Reading an antibody interface on the GxxExxY protein, one edit at a time

The target is the GxxExxY protein from Bacteria, and the binder is an antibody Fv.

Target sequence: MLESVYEEALAWELSEAGLRVERQKAVPILYKENVLATPLKLDLLLNGLVIVECKATSKYNDIFAAQCLTYLRLINLKLGIVVNFGERMVKDGFHRVVNGL

Starting antibody, each chain numbered sequentially from its first residue: VH: DVQLQESGPSLVKPSQTLSLTCSVTGDSITSDDWSWIRKFPGNRLEYMGYVNYFGHGHYNPSLKSRISITRDTSKNQYYLDLNSVTTEDTATYYCANGGLEYWGQGTLVTVSA VL: DIVLTQSPATLSVTPGNSVSLSCRASQSISIFLHWYQQKSHESPRLLIKYTFSRESGIPSRFRGRGRGTRFRLSINSVETEDFGMYFCQQSHGASDTFGGGTKLEIK

This is the structural model for those sequences.
């Protein structure tokens, strides 16, 4: 099943639960006072505070957490969640990422 | 070319419901979120809330008990209903998309007896 | 509620000179601050999204900067069409808020 289908379903559930959900959010990146040409693209941003990155692979990859942490640092947020819909158990697909600034 | 146009009454009596319509042209309302913002006398802006592309409403907590934002995808319109208005609800009301990139021209609504 | 405080309330400038407008947030809003211009009898116009990103059609003399709680909008070589109200807006919290505005007027 496509990541985009899982992502949309998750966004729907979170929105119905009352969260502000922004999908596929293009956020500019500043490096040394220059806006980089390729913006940061977030899968989901919840209440402007929590990044959610959605994956649909058979195995969790540690690079997903590293990517999420990079996003958190670039936009100065503290909490991200990597959700892998390809895992057998829901709890196994849920990976918390913390920027300990 | 996305364009938004507010319509509705310019005068509403206290305790009544203020109902406004935003007509959207140039894009489908199912492709974005849609917001209501108001500007009080004295130039203070207040974000009222939005209906998202799923049709779920999300509201400013200060208005939550009296506000409803809904849409009709067949008419490409979305709506503001604000219950139990008082003179403090006198303002210019704007519709806008979720990113606040496109705004209607605004409509002044006066609440008085 | 995240409070945005804009200063000064009014800024008088001779066309050709440069200005800087301030917006301060009551708590960190990361880069989720946006700038709008509103001229008399017009709707607000989005100038800059996410602190830095100019919207299409916005002249390069408008530049945003900041992070966290302190943000500035700079206008280099102010032109006569730049006079009007300027608002900051944050989208970081659960509910958006606007600053009280800065009036840019001719000196």
């Amino acid at each position: 099943m496509l990541e985009s289908v899982y992502e949309e379903a998750l966004a729907w559930e979170l929105s119905e639960a009352g969260l502000r959900v922004e999908r596929q959010k293009a956020v500019p990146i500043l490096y040394k006072e220059n806006v980089l040409a390729t913006p940061l693209k977030l899968d989901l941003l919840l209440n402007g505070l929590v990044i959610v990155e959605c994956k649909a692979t058979s195995k969790y990859n540690d690079i997903f957490a590293a990517q999420c942490l990079t996003y958190l640092r670039l936009i100065n947020l503290k909490l991200g969640i990597v959700v892998n819909f390809g895992e057998r158990m829901v709890k196994d697909g849920f990976h918390r990422v913390v920027n300990g600034l | 070319d996305v364009q938004l146009q507010e319509s509705g009454p310019s005068l509403v009596k206290p305790s009544q419901t203020l109902s406004l319509t935003c007509s959207v042209t140039g894009d489908s309302i199912t492709s974005d979120d849609w917001s209501w913002i108001r500007k009080f006398p004295g130039n203070r802006l207040e974000y009222m809330g939005y209906v998202n592309y799923f049709g779920h409403g999300h509201y400013n907590p200060s208005l939550k008990s009296r506000i409803s934002i809904t849409r009709d995808t067949s008419k490409n319109q979305y709506y503001l209903d604000l219950n139990s208005v008082t003179t403090e609800d006198t303002a210019t009301y704007y519709c806008a998309n979720g990113g606040l990139e496109y705004w209607g021209q605004g409509t002044l609504v006066t609440v008085s007896a | 509620d995240i409070v945005l405080t804009q200063s000064p309330a009014t800024l008088s400038v001779t066309p050709g000179n440069s200005v800087s407008l301030s917006c301060r947030a009551s708590q960190s809003i990361s880069i989720f601050l946006h700038w709008y211009q509103q001229k008399s009898h017009e709707s607000p116009r989005l100038l800059i999204k996410y602190t830095f990103s100019r919207e299409s059609g916005i002249p390069s003399r408008f530049r945003g900067r900041g992070r966290g709680t302190r943000f500035r909008l700079s206008i280099n070589s102010v032109e006569t069409e730049d006079f009007g109200m300027y608002f900051c807006q944050q989208s970081h919290g659960a509910s958006d808020t606007f600053g009280g505005g800065t009036k840019l007027e001719i000196k």

Every structure and every change in binding described here is computed; none has been measured.

Is the binder with light-chain S91→D predicted to be weaker or stronger than the reference, which for now is the starting antibody? S91 sits in CDR-L3, where its backbone hydrogen-bonds to the target's R20.

Result: Stronger, by a plain margin in the prediction, so this mutant becomes the reference. The backbone bond to R20 stays. The new acid lies near the target's E22, a like charge that should count against it, and light-chain F32 loses its packing on L45 and L77. A likely reason for the gain is a general attraction between D91 and the positive R20, though the model shows no salt bridge between them.

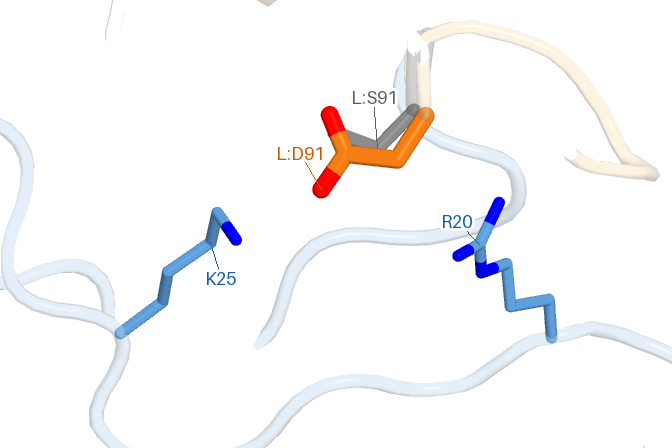
Light-chain S91→D with the target's R20 and K25; the old side chain is gray, the new one orange and the target's residues blue. Throughout, dashed lines are the polar contacts of just the one model drawn; the description keeps to bonds found in a majority of the models.

How does heavy-chain F54→Y + heavy-chain H58→Y alter the way the binder is predicted to recognise the target? Both residues are in CDR-H2. F54 packs on the target's E8, A11 and W12, while H58 hydrogen-bonds to S15 and packs on S15, G18 and L19.

Result: Recognition worsens by a large predicted margin, and the reference stays. The model cannot place either new side chain reliably, so there are no new contacts to read. Tyrosine adds a polar hydroxyl where F54 met the largely nonpolar A11 and W12, which may be part of the cost, but the two edits are not separated.

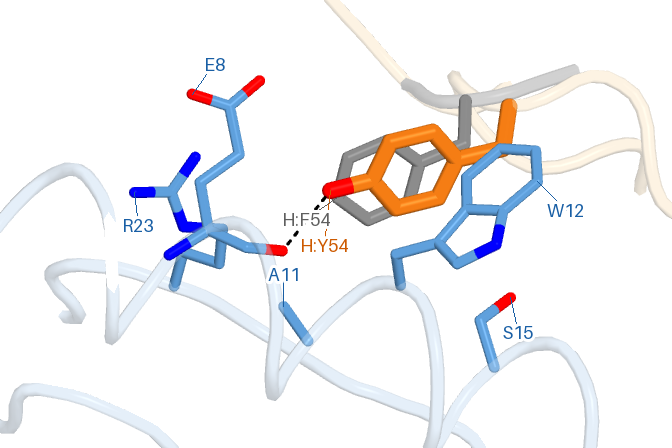
Heavy-chain F54→Y with the target's E8, A11, W12, S15 and R23.

Does the heavy-chain H56→Y + heavy-chain H58→K variant outperform the running best in predicted binding? H56, also in CDR-H2, packs on the target's W12, S15 and E16 and hydrogen-bonds to S15 and E16. H58 has the same contacts with S15, G18 and L19 as before.

Result: No, it underperforms, again by a large predicted margin, and the reference is kept. Neither new side chain has a trustworthy position. Both histidines made hydrogen bonds as well as packing, so losing those contacts is a plausible cause, but the pair does not show which loss matters more.

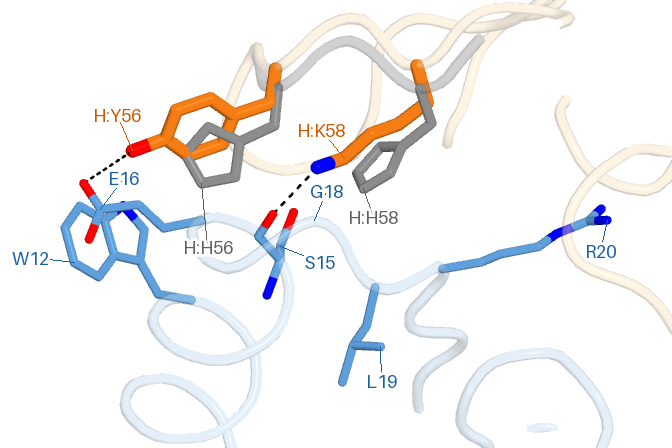
Heavy-chain H56→Y and H58→K with the target's W12, S15, E16, G18, L19 and R20.

Is the binder with heavy-chain Y50→H + light-chain A94→P predicted to be weaker or stronger? Y50, in CDR-H2, only grazes the target's R20 and V21. A94, in CDR-L3, has similarly slight contact with R20 and N47.

Result: Neither; the predicted binding is about the same, and the reference does not change. H50 still grazes R20, and P94 still lightly touches R20 and N47. Little contact was at stake at either position, which probably explains the small effect.

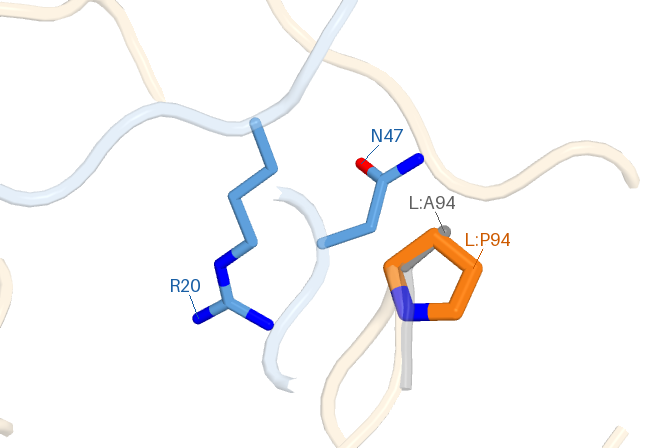
Light-chain A94→P with the target's R20 and N47.

How does heavy-chain D33→Y + heavy-chain H56→R alter predicted recognition? D33, in CDR-H1, has no steady contact with the target. H56 has the packing and hydrogen bonds to W12, S15 and E16 already described.

Result: Recognition improves plainly in the prediction, and this mutant becomes the reference. Y33 now packs on and hydrogen-bonds to the target's R20 and E22. R56 gives up the histidine's contacts for a salt bridge with E16, a sensible match of opposite charges. Heavy-chain H58 loses its hydrogen bond to S15, while Y53 gains one to the backbone of R23. The credit belongs to the pair.

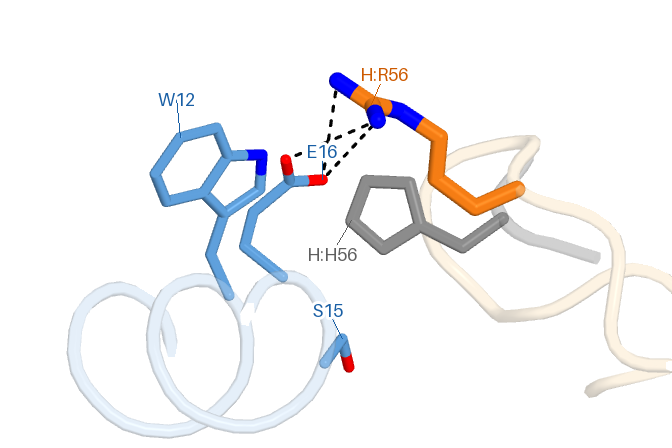
Heavy-chain H56→R with the target's W12, S15 and E16.

Does the light-chain S53→A + light-chain D96→P variant outperform the running best in predicted binding? S53, in CDR-L2, packs on the target's P28. D96, in CDR-L3, forms a salt bridge with R20.

Result: Yes, it outperforms by a plain predicted margin and becomes the reference. A53 still packs on P28, whereas P96 hardly touches R20. Elsewhere, light-chain S30 and R67 start packing on N76, and heavy-chain N52 loses a hydrogen bond to S15. Alanine's nonpolar side chain may suit P28 better than serine's, but the contacts do not explain why losing a salt bridge is tolerated, and the edits were not tested apart.

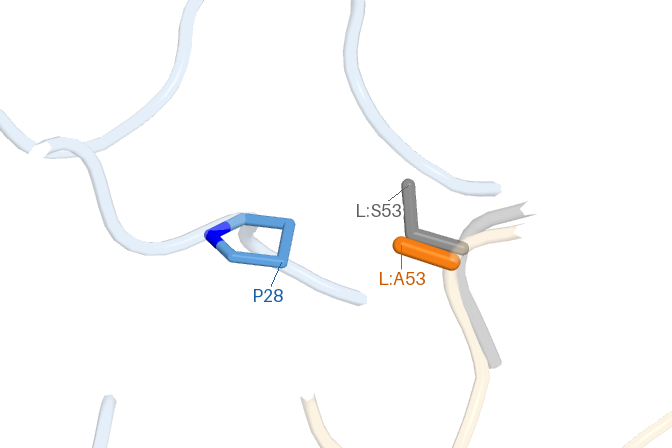
Light-chain S53→A with the target's P28.

Is the binder with light-chain S30→A predicted to be weaker or stronger? S30, in CDR-L1, packs on the target's N76, and its side chain hydrogen-bonds to the backbone of I75.

Result: Neither; predicted binding is about the same, and the reference stays. A30 keeps the packing on N76 but cannot make the side-chain hydrogen bond. That bond therefore seems to add little here.

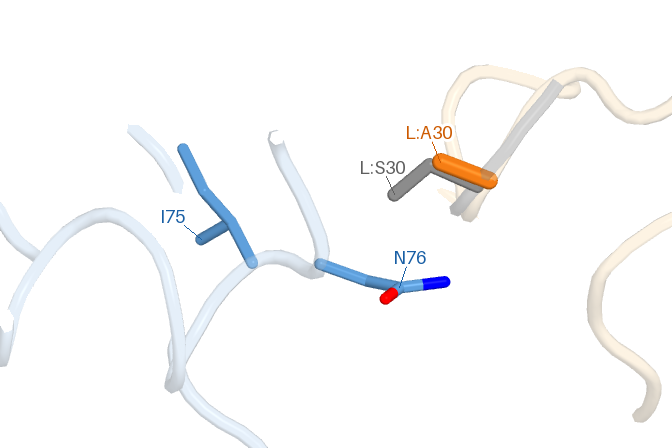
Light-chain S30→A with the target's I75 and N76.

How does light-chain I31→N alter predicted recognition? I31, in CDR-L1, packs on the target's I75.

Result: Recognition improves plainly in the prediction, and this mutant becomes the reference. N31 makes only slight contact with I75, so a nonpolar contact has been given up. Neighbouring F32 gains packing on G48, while light-chain R67 loses its packing on N76. These contacts do not clearly explain the gain; they show only that isoleucine is not needed here.

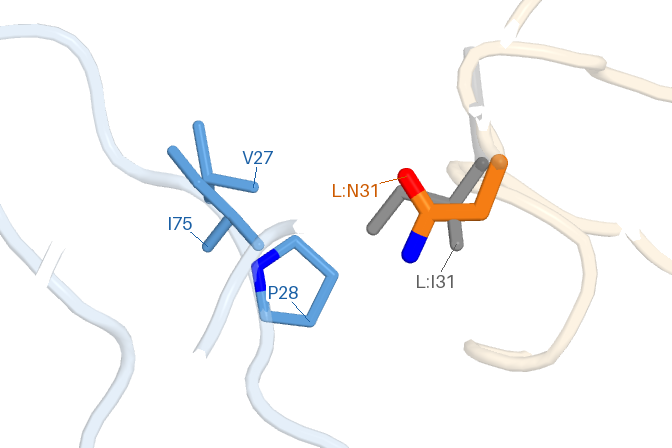
Light-chain I31→N with the target's V27, P28 and I75.

Does the heavy-chain F54→V + light-chain F52→Y variant outperform the running best in predicted binding? F54 now packs on the target's E8, A11, W12 and S15. F52, in CDR-L2, packs on L30 and V35.

Result: No, it underperforms plainly in the prediction, and the reference holds. V54 packs on W12, S15 and E16 but no longer reaches E8 or A11. Y52 keeps both of its partners. Heavy-chain Y33 and Y53 also lose hydrogen bonds, to E22 and to the backbone of R23. Valine's smaller side chain is a likely contributor, though the pair leaves the light-chain edit's share unknown.

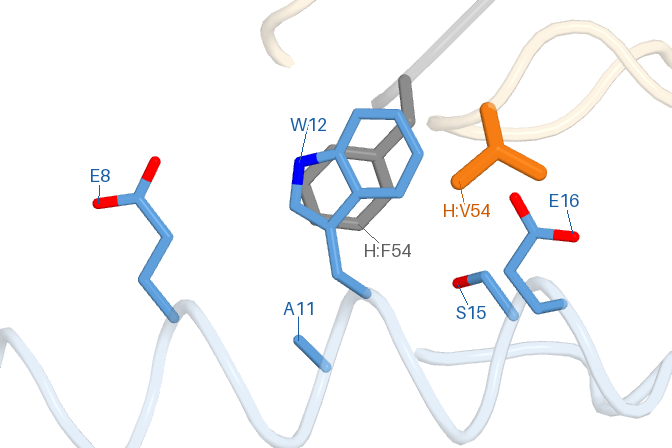
Heavy-chain F54→V with the target's E8, A11, W12, S15 and E16.

Is the binder with heavy-chain Y33→D + heavy-chain R56→H predicted to be weaker or stronger? These edits restore the starting residues at both positions. Y33 packs on the target's R20 and E22 and hydrogen-bonds to E22, and R56 holds its salt bridge with E16.

Result: Weaker, by a plain predicted margin, so the reference remains. D33 barely meets V21. H56 recovers packing and hydrogen bonds with W12, S15 and E16, yet the mutant still falls behind. The loss of Y33's aromatic contacts may outweigh what H56 regains, but only the pair has been tested.

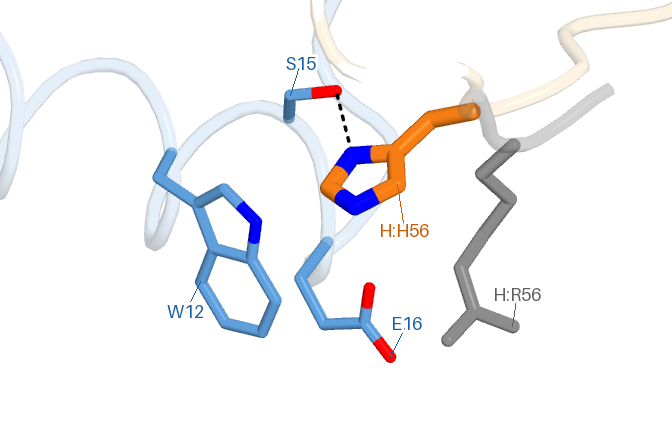
Heavy-chain R56→H with the target's W12, S15 and E16.

How does heavy-chain F54→M + light-chain H92→N alter predicted recognition? F54 packs on the target's E8, A11, W12 and S15. H92, in CDR-L3, packs on L49, and its side chain hydrogen-bonds to the backbone of G48.

Result: Recognition worsens plainly in the prediction, and the reference is unchanged. M54 packs only on W12, while N92 keeps the hydrogen bond but loses the packing on L49. Both sites lose packing, a likely reason for the drop, and it cannot be divided between them.

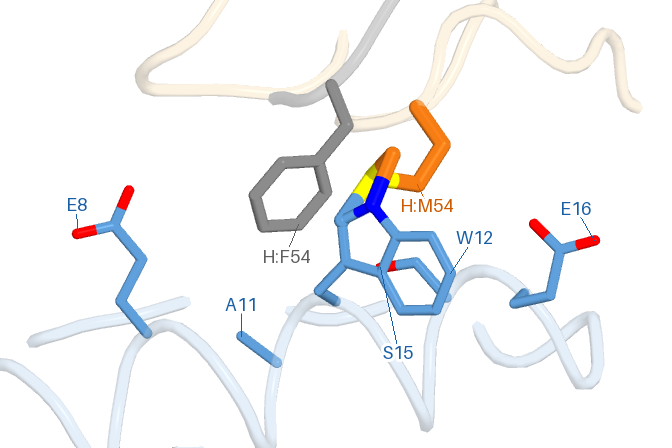
Heavy-chain F54→M with the target's E8, A11, W12, S15 and E16.

Does the heavy-chain Y53→L variant outperform the running best in predicted binding? Y53, in CDR-H2, packs on the target's R23, and its side chain hydrogen-bonds to that residue's backbone.

Result: No, it underperforms plainly in the prediction, and the reference stays. L53 packs on V21 and R23 but cannot hydrogen-bond through its side chain. Heavy-chain Y33 also loses its hydrogen bond to E22. Since this edit was made alone, the loss belongs to it, and the missing polar contact is a reasonable explanation.

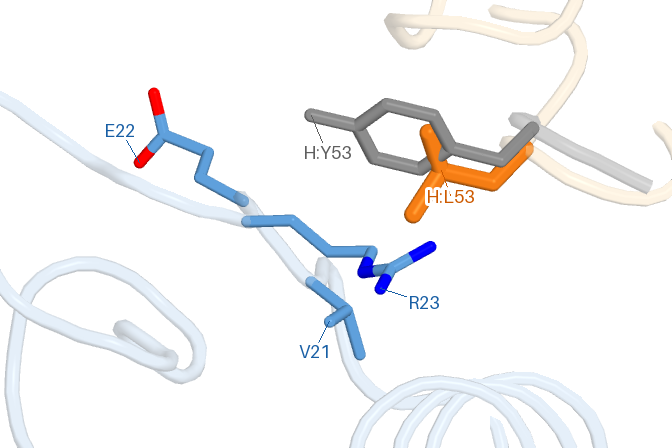
Heavy-chain Y53→L with the target's V21, E22 and R23.

Is the binder with light-chain F32→L predicted to be weaker or stronger? F32, in CDR-L1, packs on the target's L45, G48 and L77.

Result: Weaker, by a large predicted margin, and the reference is kept. L32 only grazes G48. Light-chain S30 and H92 also lose hydrogen bonds to the target's backbone. Leucine is nonpolar too, so the likely problem is the loss of the larger aromatic ring that covered these residues.

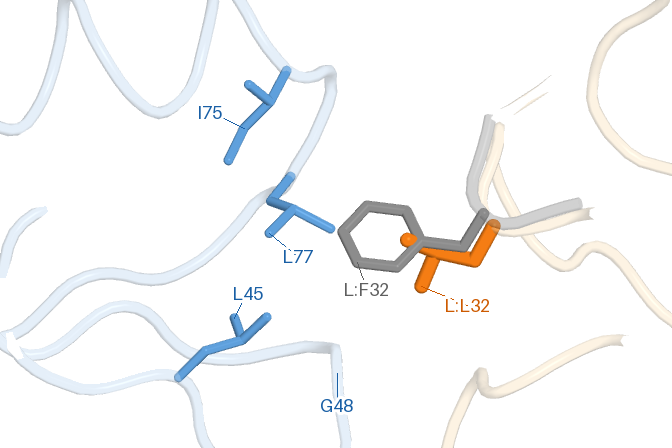
Light-chain F32→L with the target's L45, G48, I75 and L77.

How does light-chain F52→I + light-chain G93→T alter predicted recognition? F52 packs on the target's L30 and V35. G93, in CDR-L3, makes backbone hydrogen bonds to R20 and N47.

Result: Recognition is about unchanged in the prediction, and the reference stays. I52 packs on L30, E33, N34 and V35, and T93 keeps both backbone bonds. Isoleucine is still bulky and nonpolar, which probably suits L30 and V35 well enough.

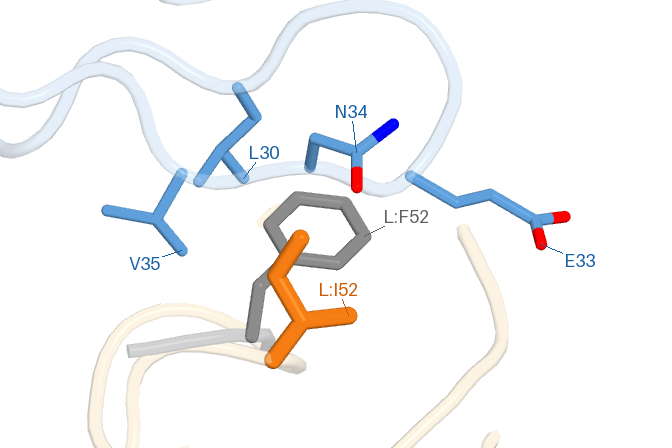
Light-chain F52→I with the target's L30, E33, N34 and V35.

Does the light-chain G93→S variant outperform the running best in predicted binding? G93 makes the same backbone bonds to the target's R20 and N47.

Result: No, they perform about alike in the prediction, and the reference does not move. S93 keeps both bonds. Because the backbone makes them, a small side chain can probably be added without disturbing them.

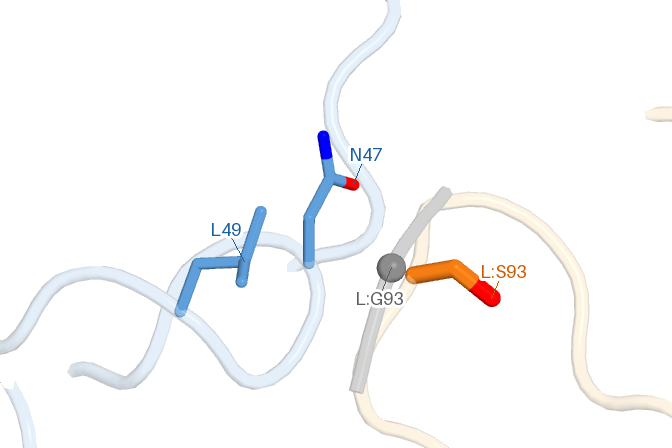
Light-chain G93→S with the target's N47 and L49.

Is the binder with heavy-chain Y50→D predicted to be weaker or stronger? In the current reference, Y50 packs on the target's R20.

Result: Weaker, by a plain predicted margin, so the reference remains. D50 forms a salt bridge with R20, but heavy-chain Y33 stops packing on R20, and light-chain F32 loses its contact with G48. The new charge pair apparently does not repay the lost packing.

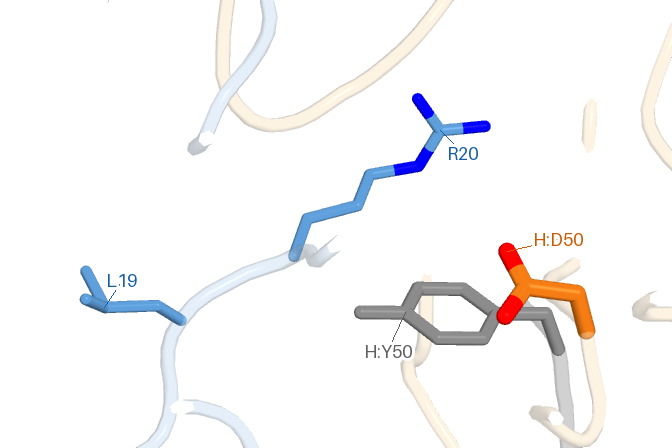
Heavy-chain Y50→D with the target's L19 and R20.

How does heavy-chain Y33→H + light-chain P96→A alter predicted recognition? Y33 packs on the target's R20 and E22 and hydrogen-bonds to E22. P96 only brushes R20.

Result: Recognition worsens plainly in the prediction, and the reference is retained. H33 hydrogen-bonds to the backbone of V21 but loses the contacts with R20 and E22, and A96 has no steady contact. With little contact to lose at P96, the change at Y33 is the likelier cause, but the pair does not prove it.

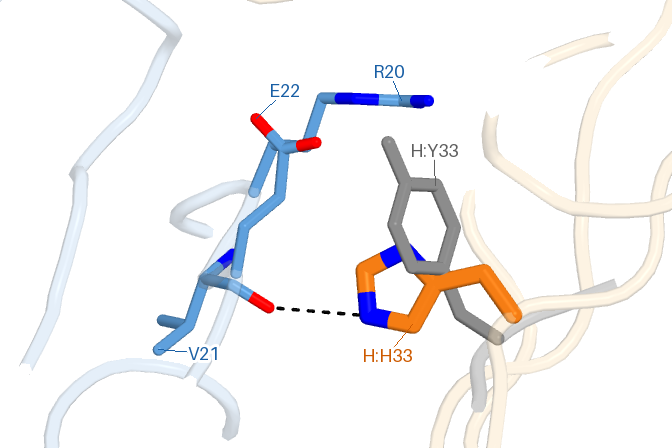
Heavy-chain Y33→H with the target's R20, V21 and E22.

The overall best is the mutant that introduced light-chain I31→N. It also carries light-chain S91→D, S53→A and D96→P, and heavy-chain D33→Y and H56→R. It is predicted to bind far better than the starting antibody, with moderate confidence in its modelled interface.

Final antibody: VH: DVQLQESGPSLVKPSQTLSLTCSVTGDSITSDYWSWIRKFPGNRLEYMGYVNYFGRGHYNPSLKSRISITRDTSKNQYYLDLNSVTTEDTATYYCANGGLEYWGQGTLVTVSA VL: DIVLTQSPATLSVTPGNSVSLSCRASQSISNFLHWYQQKSHESPRLLIKYTFARESGIPSRFRGRGRGTRFRLSINSVETEDFGMYFCQQDHGASPTFGGGTKLEIK

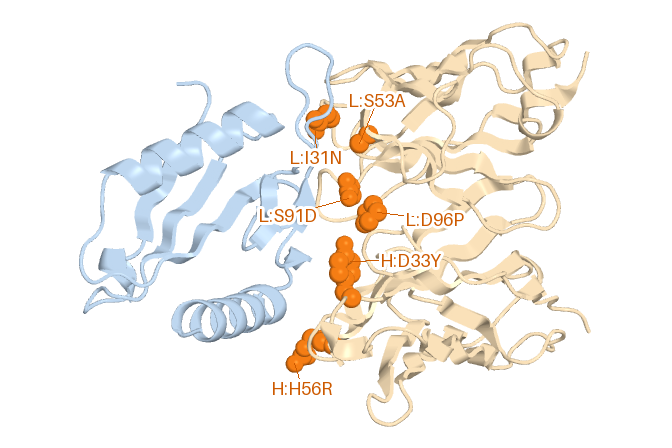
The whole final complex, with the target pale blue, the binder pale orange and the side chains that differ from the start shown as orange spheres.

What does this target want from a binder? The predictions most clearly favor an aromatic ring at light-chain F32, over the target's L45, G48 and L77, and a tyrosine at heavy-chain Y53, which both packs on R23 and hydrogen-bonds to its backbone. Each was tested by a single edit. Heavy-chain F54 also looks important against E8, A11, W12 and S15: tyrosine, valine and methionine all came with losses, though always beside a second edit. Tyrosine at heavy-chain 33, reaching R20 and E22, is favored over aspartate and histidine with the same caution. Arginine at heavy-chain 56 pairs well with E16, but its own share is unproven.

Around R20, charge needs care. Acid at light-chain 91 is favored, acid at heavy-chain 50 is not, and the salt bridge from light-chain D96 proved dispensable alongside S53→A. Light-chain 52 appears to need a bulky nonpolar side chain for L30 and V35, while light-chain 30 and 93 tolerate small changes. The predictions advise against trimming the aromatic contacts, and against trading packing for a new charge pair without checking what the neighbours lose.